# Minibinder mutations at a hydrophobic loop of a putative pre-16S rRNA nuclease

A phenylalanine stood out at this site on the bacterial putative pre-16S rRNA nuclease, sharing a loop with a proline, a leucine and a methionine. An 85-residue helical minibinder was mutated against it, each step starting from the current lead. All structures were predicted and all outcomes inferred from them; nothing was measured.

Target sequence: MYRLKEERTLAIDFGSKRIGIAITDPLNMFAYPLTTLSNDSTFIEKFKKILTEYSVVRIIVGMPYKESGEESVTGKVVLEFVENLKKQVTLEIILADERYSSEIAKQRIIESVPSKKKRRDKSLLDKNAAAVILEDYLRSNCS

Starting binder: QRSPEYRELFRLLREFKREGKVSPEMKERFFKYNPNLSPEMRALYEKMFAKLSRLGPAELEEIIEALAEAMMARFGITEEEFRRQ

Folding the sequences together gives this model.
Amino acid sequence: MYRLKEERTLAIDFGSKRIGIAITDPLNMFAYPLTTLSNDSTFIEKFKKILTEYSVVRIIVGMPYKESGEESVTGKVVLEFVENLKKQVTLEIILADERYSSEIAKQRIIESVPSKKKRRDKSLLDKNAAAVILEDYLRSNCS
Amino acid sequence: QRSPEYRELFRLLREFKREGKVSPEMKERFFKYNPNLSPEMRALYEKMFAKLSRLGPAELEEIIEALAEAMMARFGITEEEFRRQ
């Protein structure tokens, strides 16, 4: 019996209160929103469980550069998050330039979620933004 | 705006599951019904067909469920809506 041993890629949309997470399918071809975790002391343990459960081998973290390409204040916070994450995991961590991922995610929610109240759910936005980041990574990485 | 490709994709996934295989005819039909795919999306689906065509029936069933879940999330389709198609 063949069992899938596909190595998955995971993307993070970091925020001060919430961290959006998206992951690839077992063929590592399509990104989908997975979950949103609280950005608090429980994050790292829950995150590590996800890495093991889905056999994640690579992490993509969105980097919100300014339009000029310069680091934003938010970007400096993201870099600090990445440095701390490197102390907790041994996986490859790649920064991705996703200045517009939140705007794209909002559009997808509008097109797919009929409830106005649900469309304003920030957890839904966060994990969809992570999926946009991951899609851009997959598109740029031909292999 | 939802792409017409999602309807054809889900129909295709059900056909894969029912047939237990991926055929060149299925691939050709999918692209015929989705002529306006961006080059990036076309390349993605070409890659999908190539990978799926190498799988046996049991592997296909497992992957098709995972792909359906990913596509439902990608296009914002609930499980209930998916079953109605």
């Amino acid at each position: 019996m063949y069992r899938l041993k596909e190595e998955r890629t995971l993307a993070i949309d970091f925020g001060s209160k919430r961290i959006g997470i998206a992951i690839t399918d077992p063929l590592n071809m399509f990104a989908y929103p997975l979950t949103t975790l609280s950005n608090d002391s429980t994050f790292i343990e829950k995150f590590k469980k996800i890495l093991t459960e889905y056999s994640v081998v690579r992490i993509i973290v969105g980097m919100p550069y300014k339009e000029s390409g310069e680091e934003s204040v938010t970007g400096k916070v993201v870099l600090e998050f990445v440095e701390n994450l490197k102390k907790q995991v041994t996986l490859e961590i790649i920064l991705a330039d996703e200045r517009y991922s939140s705007e794209i995610a909002k559009q997808r929610i509008i097109e797919s979620v009929p409830s106005k109240k649900k469309r304003r759910d920030k957890s839904l936005l966060d994990k969809n933004a992570a999926a946009v980041i991951l899609e851009d990574y997959l598109r740029s990485n031909c292999s | 705006q939802r792409s017409p490709e999602y309807r054809e994709l889900f129909r295709l996934l059900r056909e894969f599951k029912r047939e237990g295989k991926v055929s060149p005819e299925m691939k050709e039909r999918f692209f015929k019904y989705n002529p306006n795919l961006s080059p990036e999306m076309r390349a993605l689906y070409e890659k999908m067909f190539a990978k799926l065509s190498r799988l046996g029936p049991a592997e296909l069933e497992e992957i098709i469920e995972a792909l359906a879940e990913a596509m439902m999330a990608r296009f914002g389709i609930t499980e209930e809506e998916f079953r109605r198609q």

At the start, binder helices 3 and 4 covered target Pro26, Leu27, Met29 and Phe30. Binder Arg74 formed a salt bridge with target Glu135, close to the like charge of target Arg108.

## Step 1: Met48 to Leu, Glu59 to Tyr

Met48 to Leu with Glu59 to Tyr was inferior by the score. Met48 in helix 3 had rested on target Met29 and Phe30, while Glu59 in helix 4 had grazed target Tyr2. The variant could not be placed reliably, and neither mutation could be blamed separately.

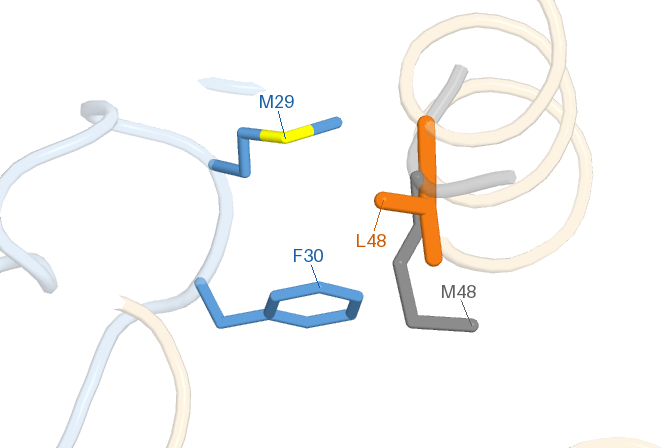
Met48 to Leu beside target Met29 and Phe30, with the old side chain gray, the new one orange and target residues blue. These views use one predicted model apiece and draw its polar contacts as dashes; only those that persist from model to model count as bonds in the text.

## Step 2: Pro4 to Arg, Ala73 to Gly, Arg74 to Met

Combining Pro4 to Arg, Ala73 to Gly and Arg74 to Met left the score about level, so the starting design stayed. Position 4 in helix 1 made no lasting contact either way. In helix 4, Gly73 lost target Pro33, and Met74 took it up while giving up the salt bridge. The binder shifted, pairing its Arg2 and Glu5 with target Glu135 and Arg139 respectively, which may have offset the losses.

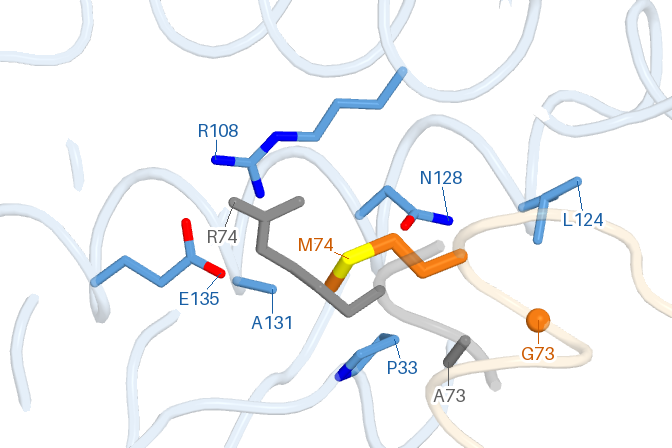
Arg74 to Met and Ala73 to Gly, with the old binder laid onto the new pose, near target Pro33, Arg108, Leu124, Asn128, Ala131 and Glu135.

## Step 3: Glu59 to Lys, Leu67 to Asp

By the score, Glu59 to Lys with Leu67 to Asp was inferior. Leu67 in helix 4 had lain against target Asp25 and Phe30, and no dependable pose remained. Burying a carboxylate beside another aspartate was a plausible cause, although the charge reversal at 59 may have contributed.

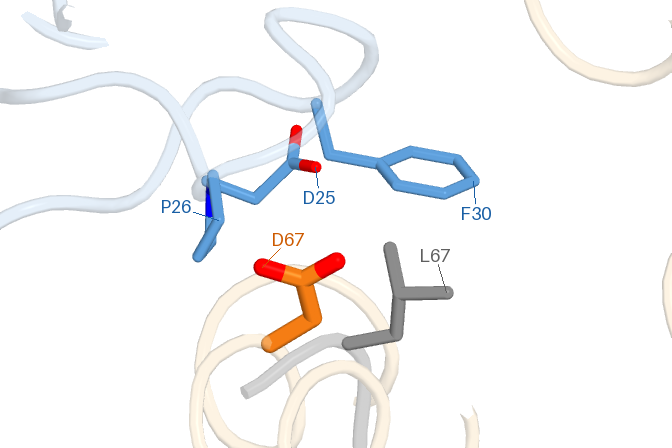
Leu67 to Asp near target Asp25, Pro26 and Phe30.

## Step 4: Leu52 to Gln

Leu52 to Gln alone proved inferior by the score. This helix 3 leucine had met target Leu27, and without it the binder's placement became uncertain. A polar amide was probably a poor partner for that aliphatic side chain.

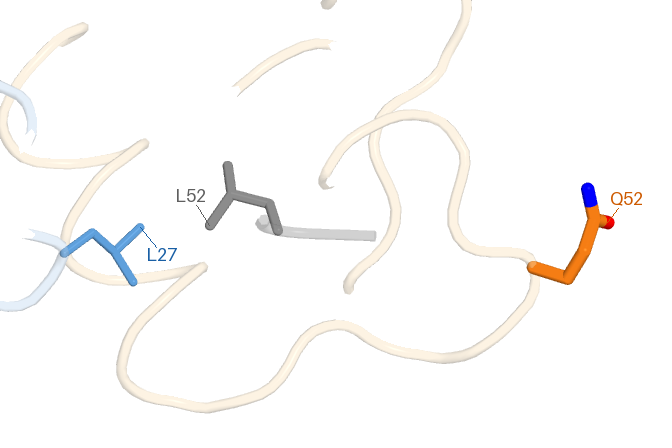
Leu52 to Gln beside target Leu27, with the variant laid onto the earlier design's pose.

## Step 5: Phe16 to Val

Phe16 to Val was superior by the score and became the current lead. Neither residue at this helix 1 position held a target contact. Elsewhere, binder Glu59 reached target Arg3 and binder Leu67 reached target Leu27, while binder Leu44 and Met48 left target Phe30. The smaller side chain may have let the helices settle differently, but no direct contact explained the gain.

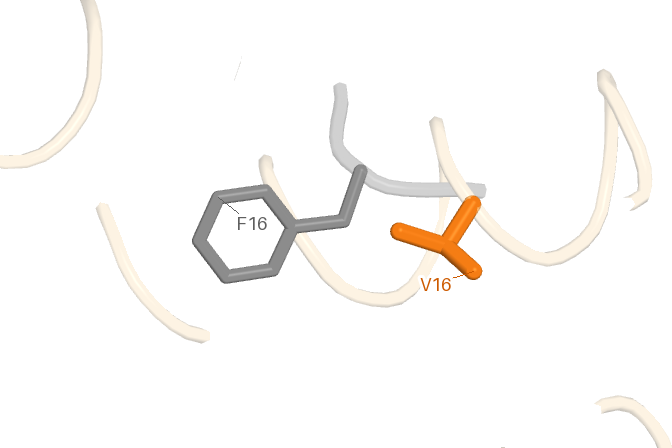
Phe16 to Val, with no target residue near enough to draw.

## Step 6: Leu52 to Met, Arg54 to Met, Leu67 to Tyr

Together, Leu52 to Met, Arg54 to Met and Leu67 to Tyr scored as inferior. Both leucines had touched target Leu27, and Arg54 in helix 3 had hydrogen-bonded to target Tyr2. No trustworthy pose emerged. Tyrosine may have been too bulky against the loop, though the other two mutations also altered contacting residues.

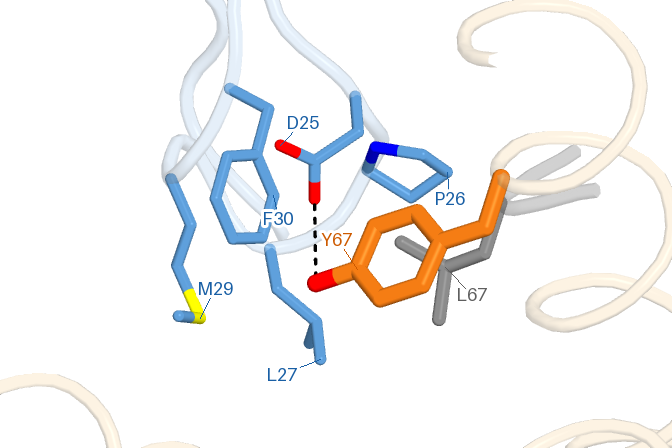
Leu67 to Tyr among target Asp25, Pro26, Leu27, Met29 and Phe30.

## Step 7: Leu55 to Val, Ala66 to Leu, Leu67 to Phe

The variant carrying Leu55 to Val, Ala66 to Leu and Leu67 to Phe was far inferior by the score. Leu55, in a binder loop, had met target Leu4; Ala66 had sat on target Pro26, and Leu67 on target Asp25 and Leu27. The new complex was uncertain, but enlarging two neighbours plausibly held helix 4 away from the target.

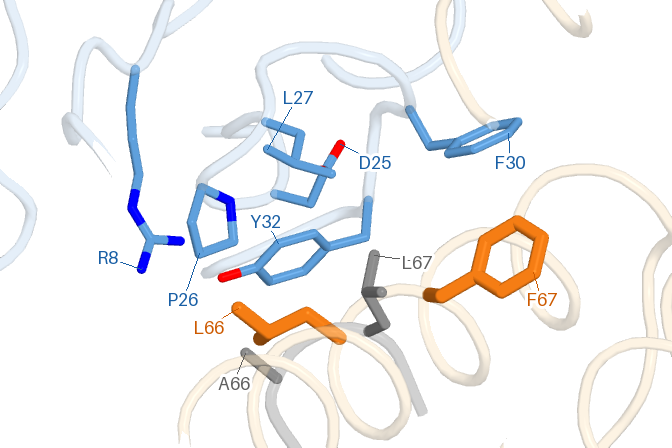
Leu67 to Phe and Ala66 to Leu near target Arg8, Asp25, Pro26, Leu27, Phe30 and Tyr32.

## Step 8: Met71 to Ala

Met71 to Ala gave a design superior by the score and was carried forward. In the current lead, this helix 4 methionine had no longer held a steady contact, whereas alanine sat against target Phe30. Binder Ala70 also gained target Asp25, and binder Lys47 hydrogen-bonded to the backbone of target Cys142. A methyl group probably left the phenyl ring room to approach the helix.

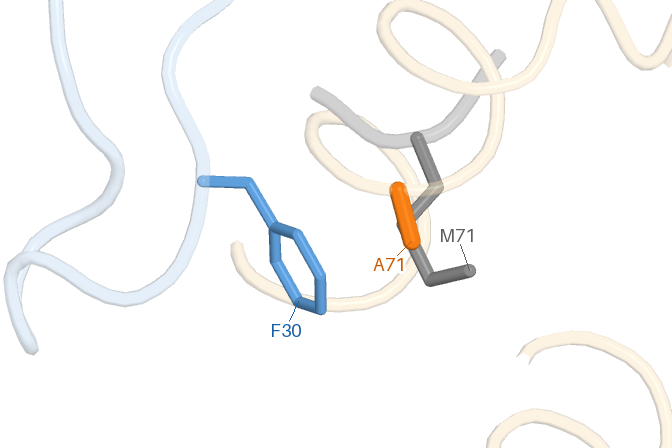
Met71 to Ala beside target Phe30.

## Step 9: Arg2 to Leu, Lys47 to Leu

Arg2 to Leu with Lys47 to Leu was superior by the score, and both were kept. Position 2, in the opening loop, had no stable contact before or after. Leu47 in helix 3 gave up lysine's hydrogen bonds to the backbone of target Cys142 and Ser143, and only brushed the latter. Binder Phe10 and Ala70 gained target Phe30, however, and fuller cover of that ring may have outweighed the lost bonds.

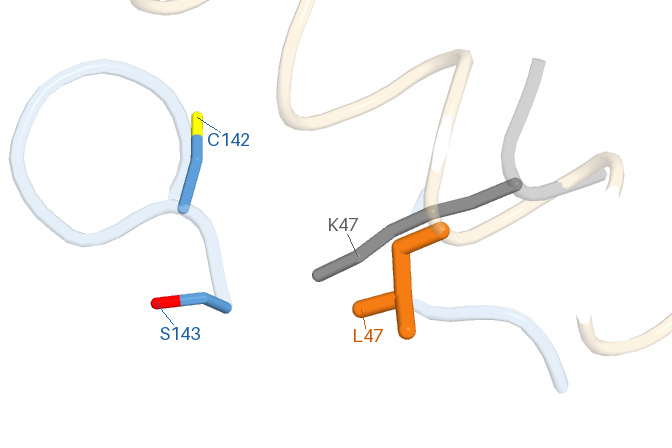
Lys47 to Leu near target Cys142 and Ser143.

## Step 10: Arg54 to Lys

On its own, Arg54 to Lys was far inferior by the score. Arginine by then had no steady partner, while lysine lay against target Tyr2. Binder Phe10 and Ala70 both lost target Phe30. With the charge unchanged, the cost seemed to come from this indirect uncovering of the ring.

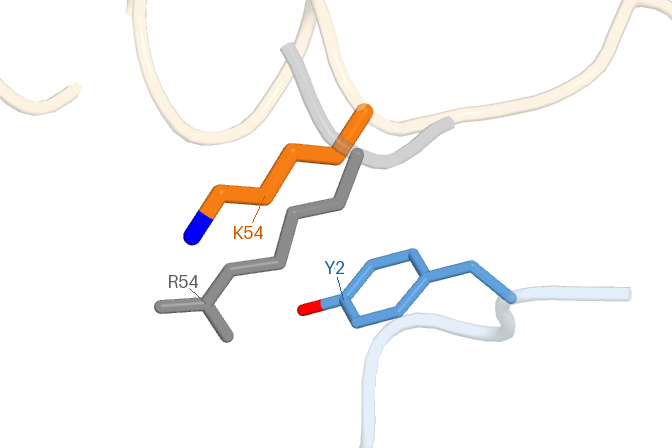
Arg54 to Lys beside target Tyr2.

## Step 11: Glu40 to Arg, Leu44 to Phe, Arg54 to Lys

Three helix 3 mutations, Glu40 to Arg, Leu44 to Phe and Arg54 to Lys, came out far inferior by the score. Position 40 kept target Cys142, and Lys54 found no steady partner. Phe44 extended leucine's contact with target Met29 to Phe30 and Cys142. The binder shifted, its Tyr6 and Phe10 left target Phe30, and Tyr6 lost a hydrogen bond to target Arg139. The added ring may have displaced helix 1, but Lys54 had already been costly alone.

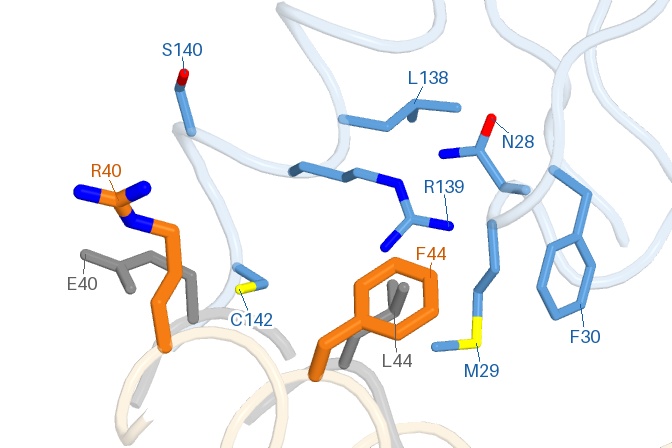
Leu44 to Phe and Glu40 to Arg near target Asn28, Met29, Phe30, Leu138, Arg139, Ser140 and Cys142.

## Step 12: Ser23 to Pro, Glu59 to Asp, Arg74 to Met

The score rated Ser23 to Pro, Glu59 to Asp and Arg74 to Met far inferior as a set. Loop position 23 remained without steady contact. Asp59 gained a salt bridge to target Arg3, while Met74 lost the one to target Glu135. Met74 touched target Phe30, and binder Phe75 lost that ring. Methionine had been tolerated in step 2, perhaps because binder Arg2 took over the bridge there.

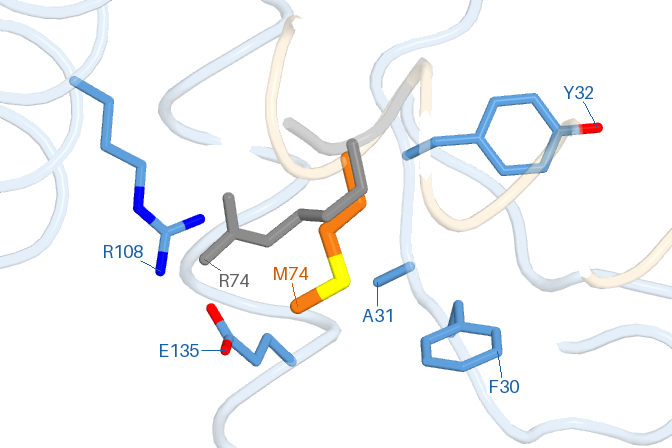
Arg74 to Met among target Phe30, Ala31, Tyr32, Arg108 and Glu135.

## Step 13: Phe10 to Tyr, Leu44 to Phe, Met48 to Leu

With Phe10 to Tyr, Leu44 to Phe and Met48 to Leu, the design was far inferior by the score. Phe44 and Leu48 both reached target Phe30, but Tyr10 in helix 1 lost it. The pose moved, breaking the links from binder Tyr6 and Met41 to target Arg139. As in step 11, a ring at 44 accompanied lost helix 1 contacts, which suggested crowding without proving it.

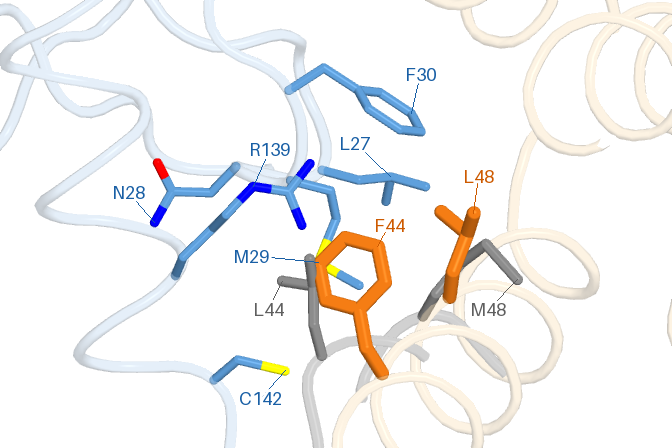
Leu44 to Phe and Met48 to Leu near target Leu27, Asn28, Met29, Phe30, Arg139 and Cys142.

## Step 14: Ala71 to Gly

Ala71 to Gly was inferior by the score. Alanine had supported target Phe30, which glycine only skimmed, although binder Arg74 now reached the ring. Removing the methyl probably left a gap and may have loosened helix 4.

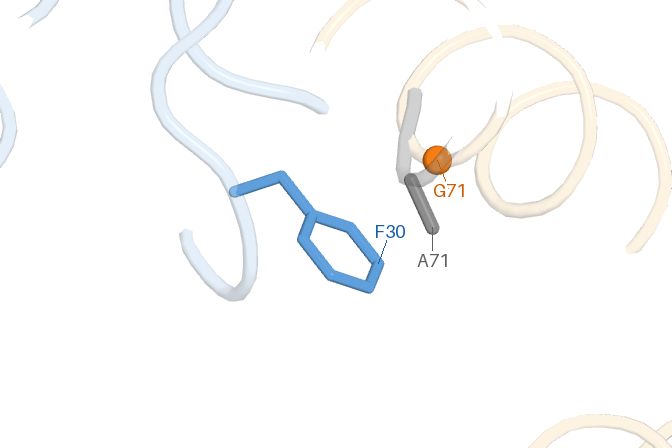
Ala71 to Gly beside target Phe30.

## Step 15: Gly56 to Ser

Changing Gly56 to Ser made the design far inferior by the score. Neither residue engaged the target steadily, yet binder Leu55 lost target Leu4 and binder Phe10 lost target Phe30. The loop between helices 3 and 4 may have needed a backbone shape that glycine adopts more easily.

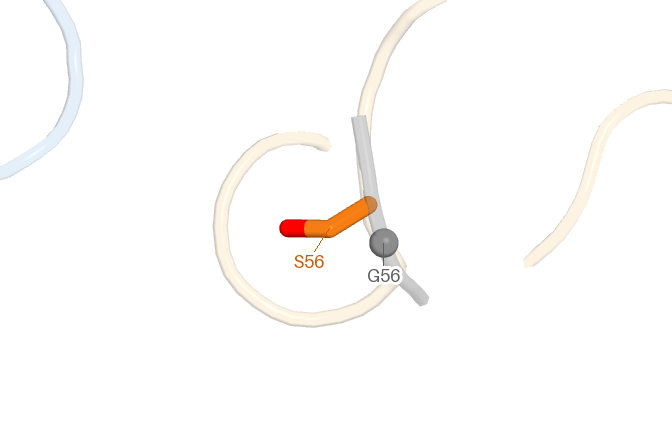
Gly56 to Ser, with no target residue close enough to show.

## Step 16: Met48 to Leu, Arg54 to Lys, Ala73 to Lys

Met48 to Leu, Arg54 to Lys and Ala73 to Lys were jointly superior by the score, and all entered the current lead. Leu48 kept target Met29 and added Leu27, whose backbone regained a hydrogen bond from binder Lys51. Lys54 grazed target Tyr2, and Lys73 lay on target Tyr32 as alanine had. A closer fit around target Leu27 may have helped. Leu48 and Lys54 had both appeared in inferior variants, so the benefit seemed to depend on the combination, which left target Phe30 covered.

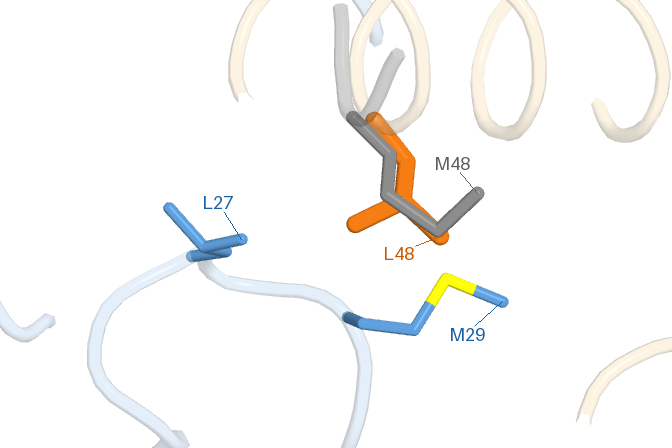
Met48 to Leu beside target Leu27 and Met29.

## Step 17: Leu67 to Ile, Lys73 to Trp

Pairing Leu67 to Ile with Lys73 to Trp was far inferior by the score. Ile67 kept leucine's partners. Trp73 spread from target Tyr32 to Pro33, Arg108, Asn128 and Ala131, hydrogen-bonding to the asparagine. Meanwhile binder Met41 lost target Arg139, and binder Leu44 and Tyr45 lost target Met29. Either the bulky indole or the altered branching at 67 may have eased helix 3 away.

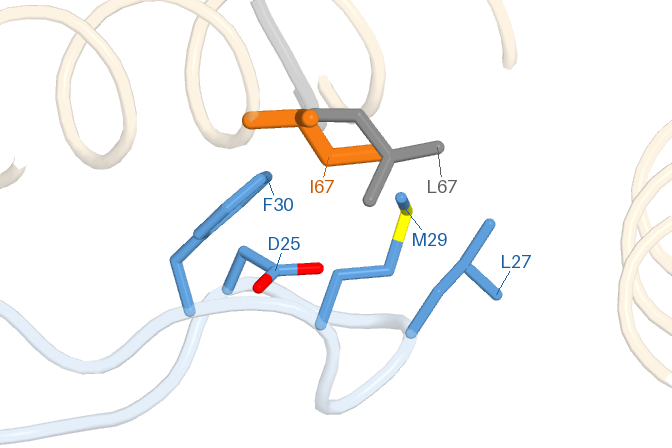
Leu67 to Ile among target Asp25, Leu27, Met29 and Phe30.

## The resulting design and the site's preferences

The best design came from step 16 and carried Arg2 to Leu, Phe16 to Val, Lys47 to Leu, Met48 to Leu, Arg54 to Lys, Met71 to Ala and Ala73 to Lys. It was far superior to the start by the score, and its interface was predicted with confidence.

Final binder: QLSPEYRELFRLLREVKREGKVSPEMKERFFKYNPNLSPEMRALYELLFAKLSKLGPAELEEIIEALAEAAMKRFGITEEEFRRQ

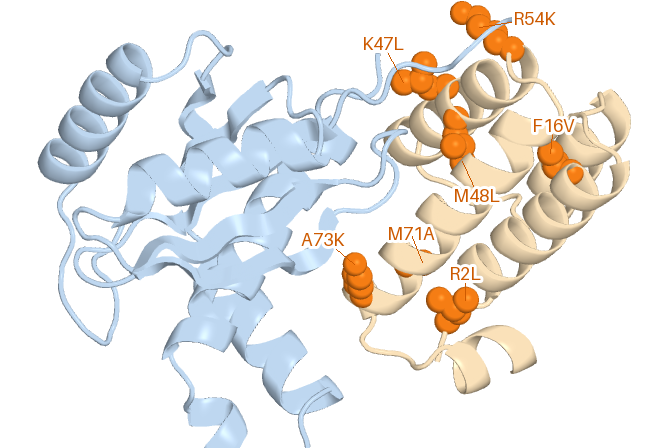
The whole final complex, with the target pale blue, the binder pale orange and side chains that differ from the start as orange spheres.

The predictions favored a close, mostly hydrophobic enclosure of the target loop. Target Phe30 was surrounded by binder Tyr6, Phe10, Leu67, Ala70, Ala71 and Phe75, with alanine preferred at 71 over methionine or glycine. Target Leu27 was met by aliphatic side chains at binder positions 48, 52, 63 and 67, plus a hydrogen bond from Lys51 to its backbone, while binder Leu44 and Tyr45 covered target Met29. At the rim, the favored design paired binder Arg74 with target Glu135 and binder Tyr6 with target Arg139.

The predictions argued against glutamine at binder position 52 and serine in place of Gly56. Less firmly, because these came only alongside other mutations, they disfavored replacing Leu67 or introducing Phe44, Leu66 or Trp73. Extra contacts at the rim generally did not pay when the binder gave up its cover of target Met29 or Phe30.